Designing a nanobody against a VapC toxin

How can a binder cover greasy side chains while also satisfying the polar groups between them? That is the problem posed by this patch of helices and loops on a bacterial VapC family toxin, from a type II toxin-antitoxin system. All structures and binding outcomes here come from computation, not measurement.

Target: MSSRLLLDTHVALWWFSANPRLNAESLEEIAQSECWLSAASVWEVAIKFKLGKLPITPTAFLVAANVGGFRLLNITPSHTIATADLPVFHSDPFDRLLLAQAKLEKLTLITADNTLLAYGKNVRCL

Starting nanobody: QVQLVETGGGLVQAGGSLRLSCVASGGSFIIMSMGWFRQAPGKERDFVAGILIIGDYTYYQDSVKGRFTISRDNAKNTVYLQMNSLKPEDTAVYYCKAFAPSRERPREVILVWGRGTLVTVSS

Folding the sequences together gives this model.
């Protein structure tokens, strides 16, 4: 039975590139799952690209997601409202939006940031 | 089925340069990314450099940044590793790896390794 996953921005990029930070088992597990990528992650890439912090364009990031078979998750007002219900534990707005989306859409958020595990059972750390 | 063939290995003096090539062929898959790994005698296979074919996104192991450059030629389905300022510790068998998920079965992961090419850097 496949999991329903929401990948955070960096985990998605690692998967697209087969980055060695993902071992072969994780690469395969994600491949066999129903995977989502948030428009919030595309926005984060756009910001980091403009700032010179990430050398991939948001257009290329989105094309990679499409080629990889990812479903795109739009941002809704309900998602943004739900960020207000999150405990003030971690302040990154992209992470907070991904957490809220994962909760509302009943997806498991896959992240490399252990500090996000405090938000609940729907968060899994690599 | 995707096959990878590396070329360009050889013996070079420290400070020298080599250019490795990896040609991908076969299959109905779209290659999403390619990379180079190396295995020194008695060591595990270590990452060297990678490229996401879409969008020229490249990334490197810290020990090779500034000395090695990964690049691609999409028309030839080929990825290159330009290795400059070579050091004896760069001596290894260099392997090409490709990630090519199946479009017929989305999310199926296809990981393919080449046979390797030996690079020897003498003092």
């Amino acid at each position: 039975m496949s999991s329903r996953l929401l990948l955070d921005t960096h985990v998605a990029l690692w998967w697209f590139s087969a980055n060695p930070r993902l071992n072969a088992e994780s690469l395969e597990e994600i491949a066999q799952s129903e995977c989502w990528l948030s428009a919030a992650s595309v926005w984060e890439v756009a910001i980091k690209f403009k700032l010179g912090k990430l050398p991939i364009t948001p257009t290329a990031f989105l094309v990679a997601a499409n080629v990889g078979g990812f479903r795109l998750l739009n941002i809704t007002p309900s998602h943004t409202i739900a960020t207000a219900d999150l405990p003030v534990f971690h302040s990154d707005p992209f992470d907070r939006l991904l957490l809220a989306q994962a909760k509302l859409e009943k997806l498991t958020l896959i992240t490399a940031d252990n500090t996000l595990l405090a938000y609940g059972k729907n968060v899994r750390c690599l | 089925q995707v096959q990878l063939v590396e070329t360009g290995g050889g013996l070079v003096q420290a400070g020298g340069s080599l250019r490795l090539s990896c040609v991908a062929s076969g299959g109905s898959f779209i290659i999403m990314s390619m990379g180079w790994f190396r295995q020194a005698p008695g060591k595990e296979r270590d990452f060297v450099a990678g490229i996401l074919i879409i969008g020229d996104y490249t990334y490197y192991q810290d020990s090779v940044k500034g000395r090695f450059t990964i690049s691609r030629d999409n028309a030839k389905n080929t990825v290159y590793l330009q290795m400059n300022s070579l050091k004896p510790e760069d001596t290894a068998v260099y392997y090409c790896k490709a990630f090519a998920p199946s479009r017929e079965r989305p999310r199926e992961v296809i990981l393919v390794w080449g046979r390797g090419t030996l690079v020897t850097v003498s003092s």

Numbering runs sequentially along each chain, without an antibody scheme. Mutations are always in the nanobody, and each design is built on and compared with the current lead, initially the starting sequence.

Judge the E108D design: does predicted binding drop? No, it holds steady, and the lead stays. Glu108 in CDR3 only grazes target Ala31, and the shorter aspartate has no lasting contact, so there seems little to lose.

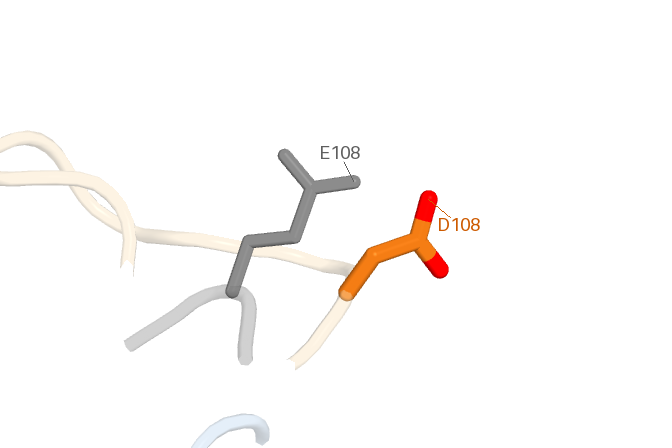
E108D, with no target residue close enough to draw; close-ups show old side chains in gray, new ones in orange and target residues in blue. Throughout, dashed lines are the polar contacts of just the one model drawn; the discussion ignores those that don't recur across predictions.

Is I30V a predicted improvement over the current lead? No, it is on par and is not adopted. Both isoleucine and the smaller valine at this CDR1 position just brush target Val67.

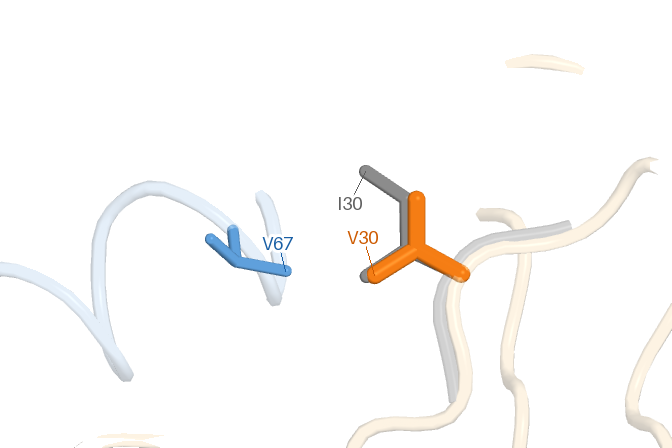
I30V beside target Val67.

Is predicted binding lost with M32I and Y57F together? Yes, it declines sharply. In the lead, Met32 of CDR1 rests on target Phe16 and Val67, and Tyr57 of CDR2 on target Leu13, Pro55 and Ile56. The design has no reliable placement, so the branching at 32 and the missing hydroxyl at 57 cannot be judged separately.

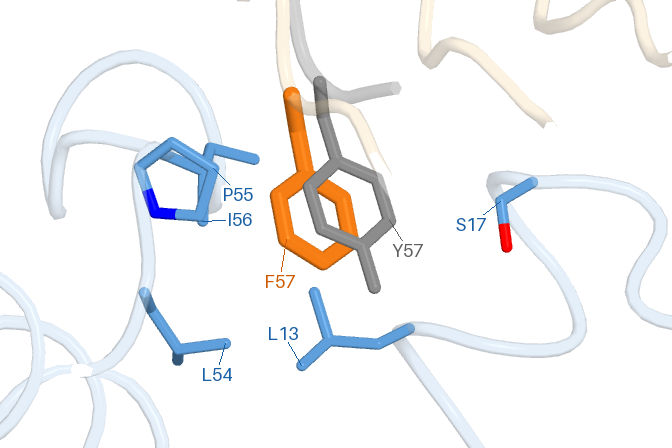
Y57F with target Leu13, Pro55 and Ile56.

If M32V and Y57V were the only differences from the current lead, would predicted binding remain the same? No, it would decrease greatly, with no dependable binding arrangement. Valine plausibly lacks the reach of methionine or tyrosine across those nonpolar patches, though either mutation could be responsible.

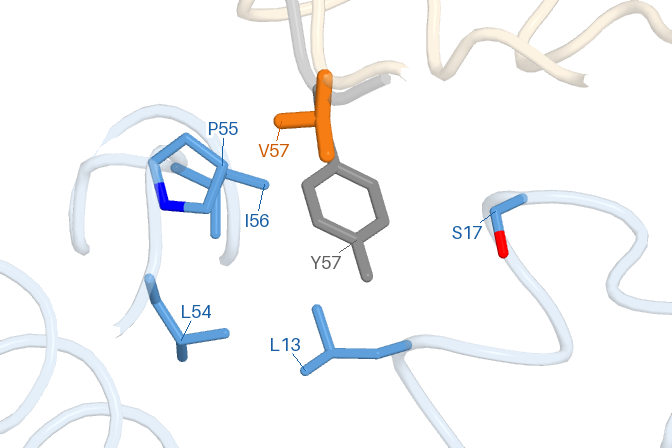
Y57V with target Leu13, Pro55 and Ile56.

Judge Y59L: does modelled binding drop? Yes, steeply, and the complex becomes uncertain. Tyr59 in CDR2 lies against target Ser17 and Asn19 and hydrogen-bonds to the Ser17 backbone. Leucine has neither ring nor hydroxyl, so it probably suits this polar stretch poorly.

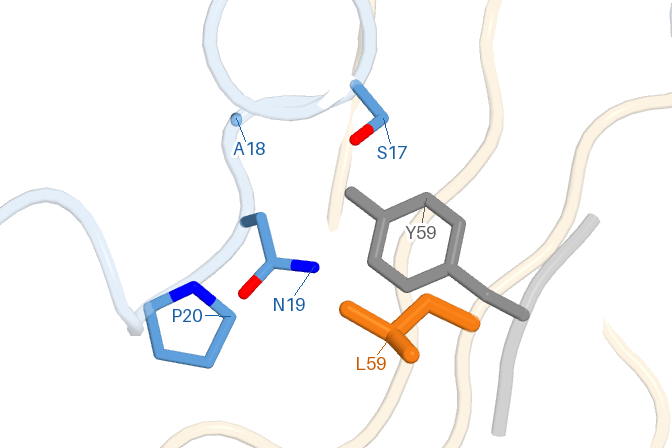
Y59L with target Ser17, Asn19 and Pro20.

Is the design with R103P and L111N, both in CDR3, a predicted improvement? No, it is a step backward. Arg103 skims target Val67 and Leu111 sits on target Leu27, while neither replacement keeps a steady contact. New contacts form elsewhere with target Trp15 and Gly68, but nanobody Tyr57 leaves target Ile56 and nanobody Phe99 leaves target Phe16. The cost cannot be assigned to one mutation.

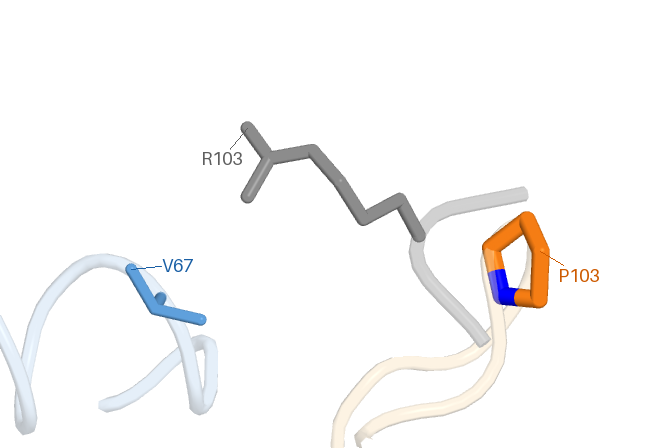
R103P near target Val67.

Is predicted binding lost with I53L? No, it is gained, and this design becomes the current lead. Neither side chain at this CDR2 position touches the target consistently, so the contacts do not explain the gain.

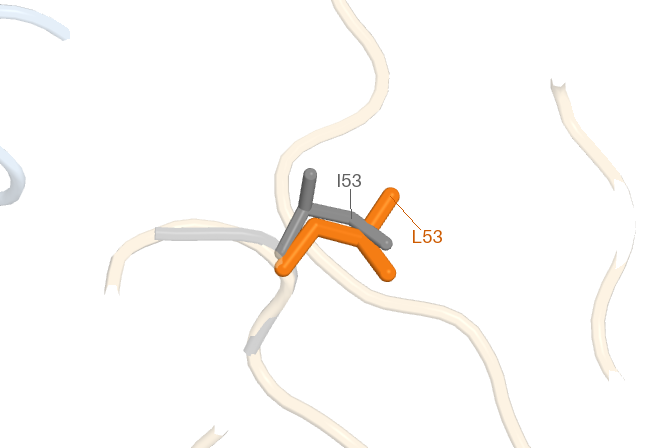
I53L, with no target residue close enough to draw.

If F99I were the only difference from the current lead, would modelled binding remain the same? No, it would fall a long way. Phe99 in CDR3 nestles among target Trp15, Phe16, Ala18 and Leu27, whereas the isoleucine design finds no convincing fit. Being hydrophobic is apparently not enough, and the broad, flat ring may be what this spot needs.

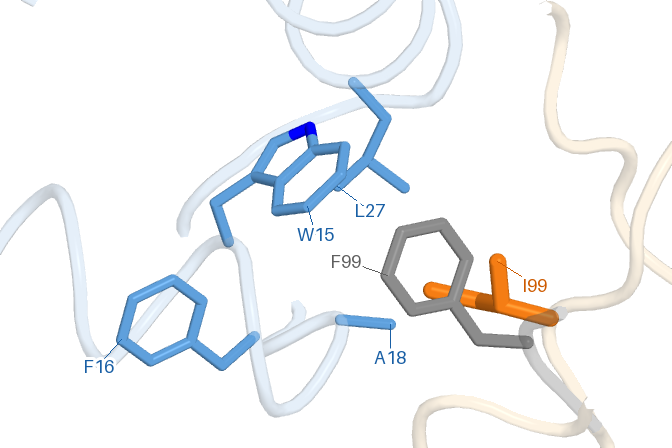
F99I laid onto the earlier design's pose, with target Trp15, Phe16, Ala18 and Leu27.

Judge S33H: does predicted binding drop? Yes, heavily. Ser33 in CDR1 fits against target Ser17 and hydrogen-bonds to its backbone. With histidine the nanobody cannot be placed reliably, perhaps because the ring is too bulky for so close an approach.

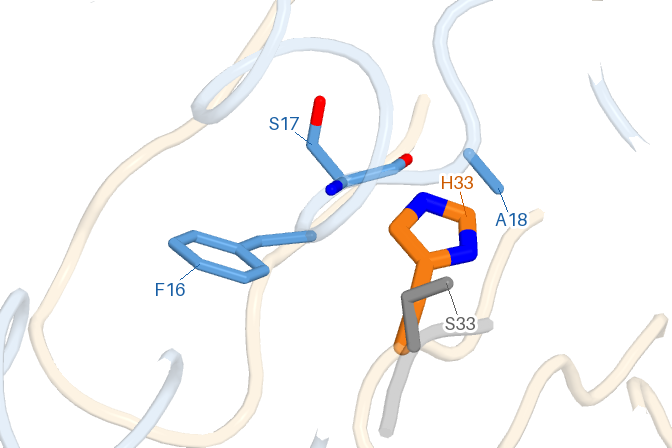
S33H with target Phe16, Ser17 and Ala18.

Is I54P expected to improve on the current lead? No, it is a setback. Ile54 in CDR2 spans Ala60, Val63, Ala64 and Val67 on a target helix, but proline reaches only Val63 and Ala64. Contacts elsewhere with target Asn19, Leu27 and Gly69 also disappear, suggesting that the compact, rigid residue both covers less and shifts the fit.

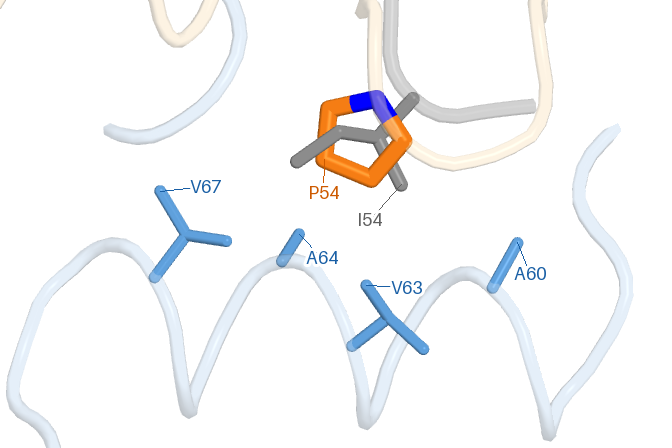
I54P with target Ala60, Val63, Ala64 and Val67.

Is modelled binding lost with I54Y and F99M? Yes, it declines severely. Tyr54 keeps target Val63 and Val67 but misses both alanines, while Met99 keeps target Trp15 and Ala18 but loses Phe16 and Leu27. Both nonpolar patches are less fully covered, and either could account for the decline.

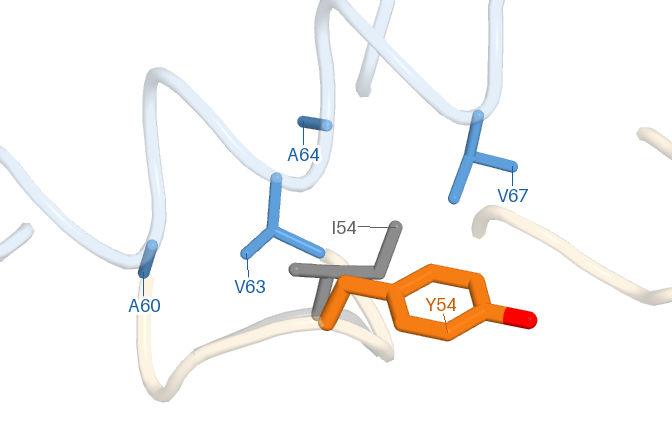
I54Y with target Ala60, Val63, Ala64 and Val67.

If L111H were the only difference, would predicted binding remain the same? Yes, about the same, so the lead stands. Leu111 now touches target Ala24 and Leu27, and histidine retains only Leu27. The position seems to tolerate some polarity.

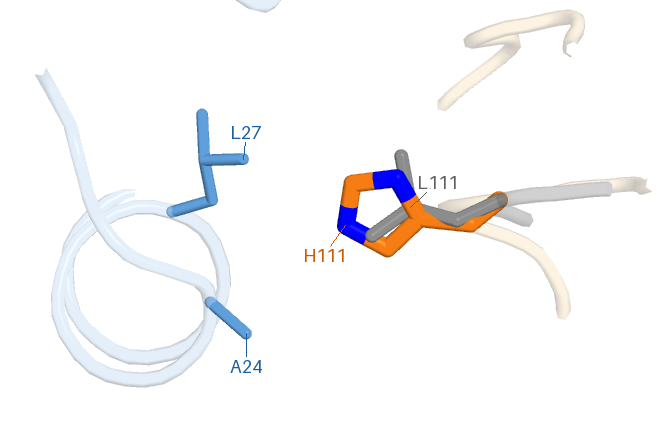
L111H with target Ala24 and Leu27.

Judge F99Y: does computed binding drop? Yes, it drops. Tyrosine keeps all the target neighbours of Phe99, adds Ser17, and hydrogen-bonds to Trp15, including its backbone. The contacts alone do not explain the loss, but burying a hydroxyl among nonpolar groups may cost more than those bonds repay.

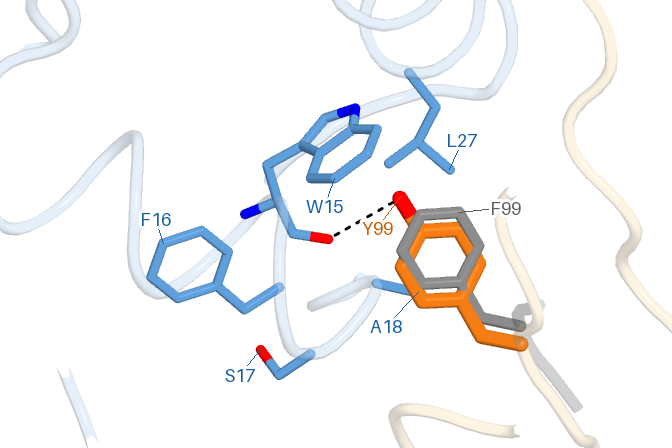
F99Y with target Trp15, Phe16, Ser17, Ala18 and Leu27.

Is F29Y a predicted improvement over the current lead? Yes, and it is carried forward alongside I53L. Neither ring at this CDR1 position makes a persistent target contact, leaving the benefit unexplained.

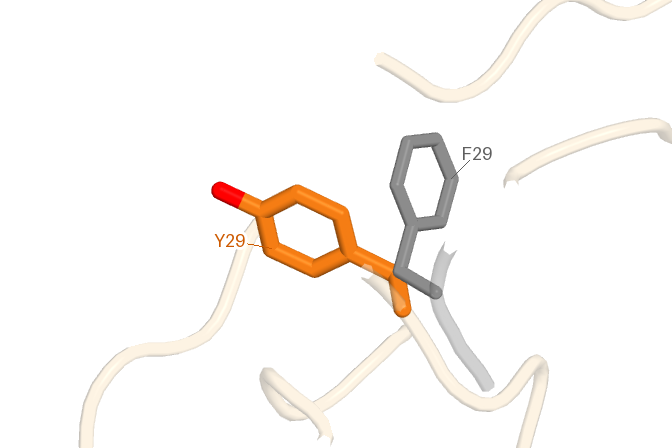
F29Y, with no target residue close enough to draw.

Is predicted binding lost with G55A and P106N? Yes, it declines. In CDR2, Gly55 barely meets target Pro55 and Ala60, while alanine presses on target Ile56, and neighbouring Ile54 loses target Ala60. In CDR3, Pro106 rests on target Gly68 and Gly69, while asparagine only brushes target Gln32. Either mutation may disturb the fit of its loop.

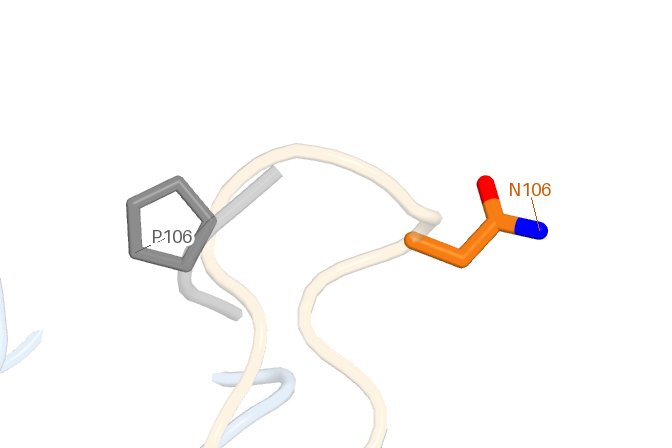
P106N, with the old binder laid onto the new pose and no target residue close enough to draw.

If P101V and L111R were the only differences, would modelled binding remain the same? No, it would increase, and both join the current lead. In CDR3, Val101 settles onto target Val67, which proline only skimmed. Leu111 touches just target Leu27 in the preceding lead, whereas arginine lies along Ala24, Leu27 and Glu28 and forms a salt bridge with Glu28. Its long stem and charged tip seem suited to that mixed surface. Nanobody Met32 also gains target Gly68, and neither mutation can take sole credit.

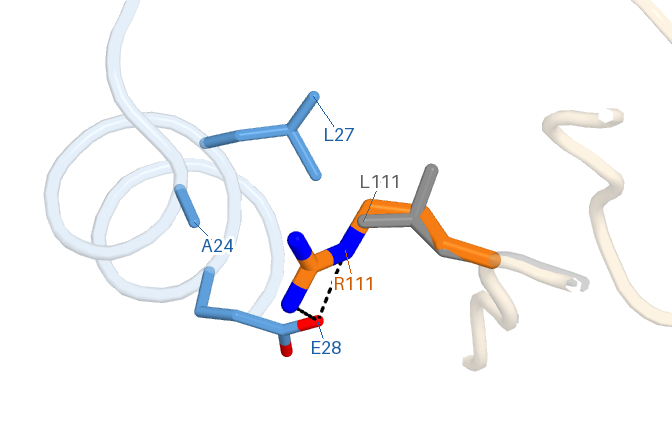
L111R with target Ala24, Leu27 and Glu28.

Judge R107M: does predicted binding drop? Yes, it weakens. Arg107 in CDR3 lies against target Trp15, Ala31, Cys35 and Gly69 and hydrogen-bonds to the backbones of target Ile30 and Gly68. Methionine merely grazes the two glycines, probably because it lacks the hydrogen-bond donors that hold arginine in place.

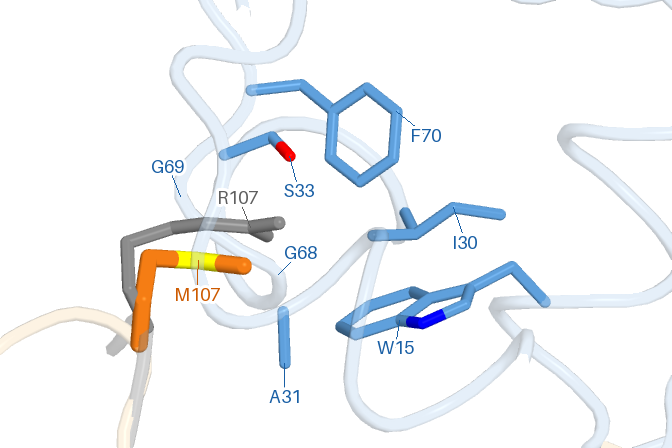
R107M with target Trp15, Ile30, Ala31, Gly68 and Gly69.

Is the design with L52D and Y59L a predicted improvement? No, it is a large step backward, with no trustworthy placement. Leu52 in CDR2 covers target Phe16 and Ser17, likely an awkward home for a charge, and Tyr59 bonds to the Ser17 backbone. Because Y59L alone was already very damaging, the effect of L52D remains unknown.

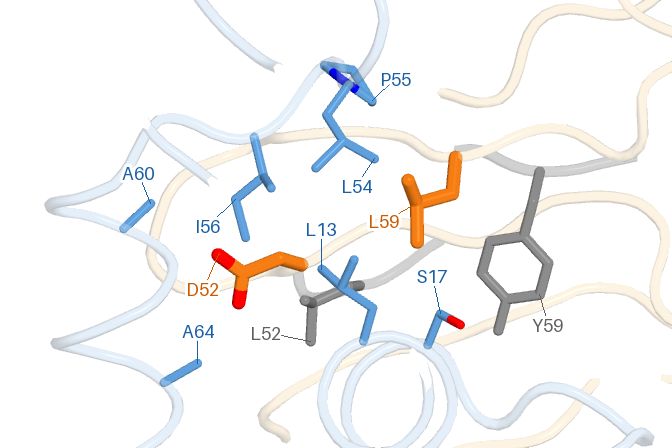
L52D and Y59L with target Leu13, Ser17, Pro55 and Ile56.

The best design carries F29Y, I53L, P101V and L111R. It is predicted to bind far better than the starting nanobody, with a confidently modelled interface.

Final nanobody: QVQLVETGGGLVQAGGSLRLSCVASGGSYIIMSMGWFRQAPGKERDFVAGILLIGDYTYYQDSVKGRFTISRDNAKNTVYLQMNSLKPEDTAVYYCKAFAVSRERPREVIRVWGRGTLVTVSS

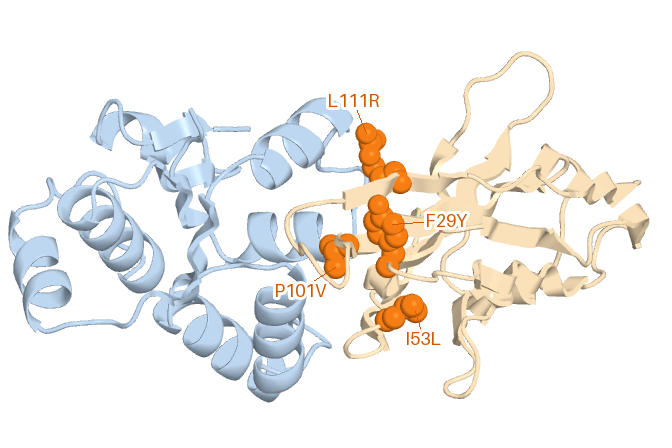
The whole final complex, with the target in pale blue, the nanobody in pale orange and side chains that differ from the start as orange spheres.

What does this target want? The predictions favor well-fitted nonpolar side chains: nanobody Phe99 against target Trp15 and Phe16, and nanobody Ile54 along the target helix from Ala60 to Val67. They favor a small serine at 33 and tyrosine at 59 to meet the target Ser17 backbone, and arginine at 107 for the backbones of target Ile30 and Gly68. Nanobody Met32, Leu52, Tyr57 and Pro106 also look worth keeping, though none is changed alone.

At the edges, the predictions favor Val101 against target Val67 together with Arg111 beside target Glu28, while Tyr29 and Leu53 help without steady contact. They disfavor bulk at 33, proline at 54, loss of tyrosine at 59 or arginine at 107, and either losing the ring or adding a hydroxyl at 99, even when that hydroxyl brings new hydrogen bonds.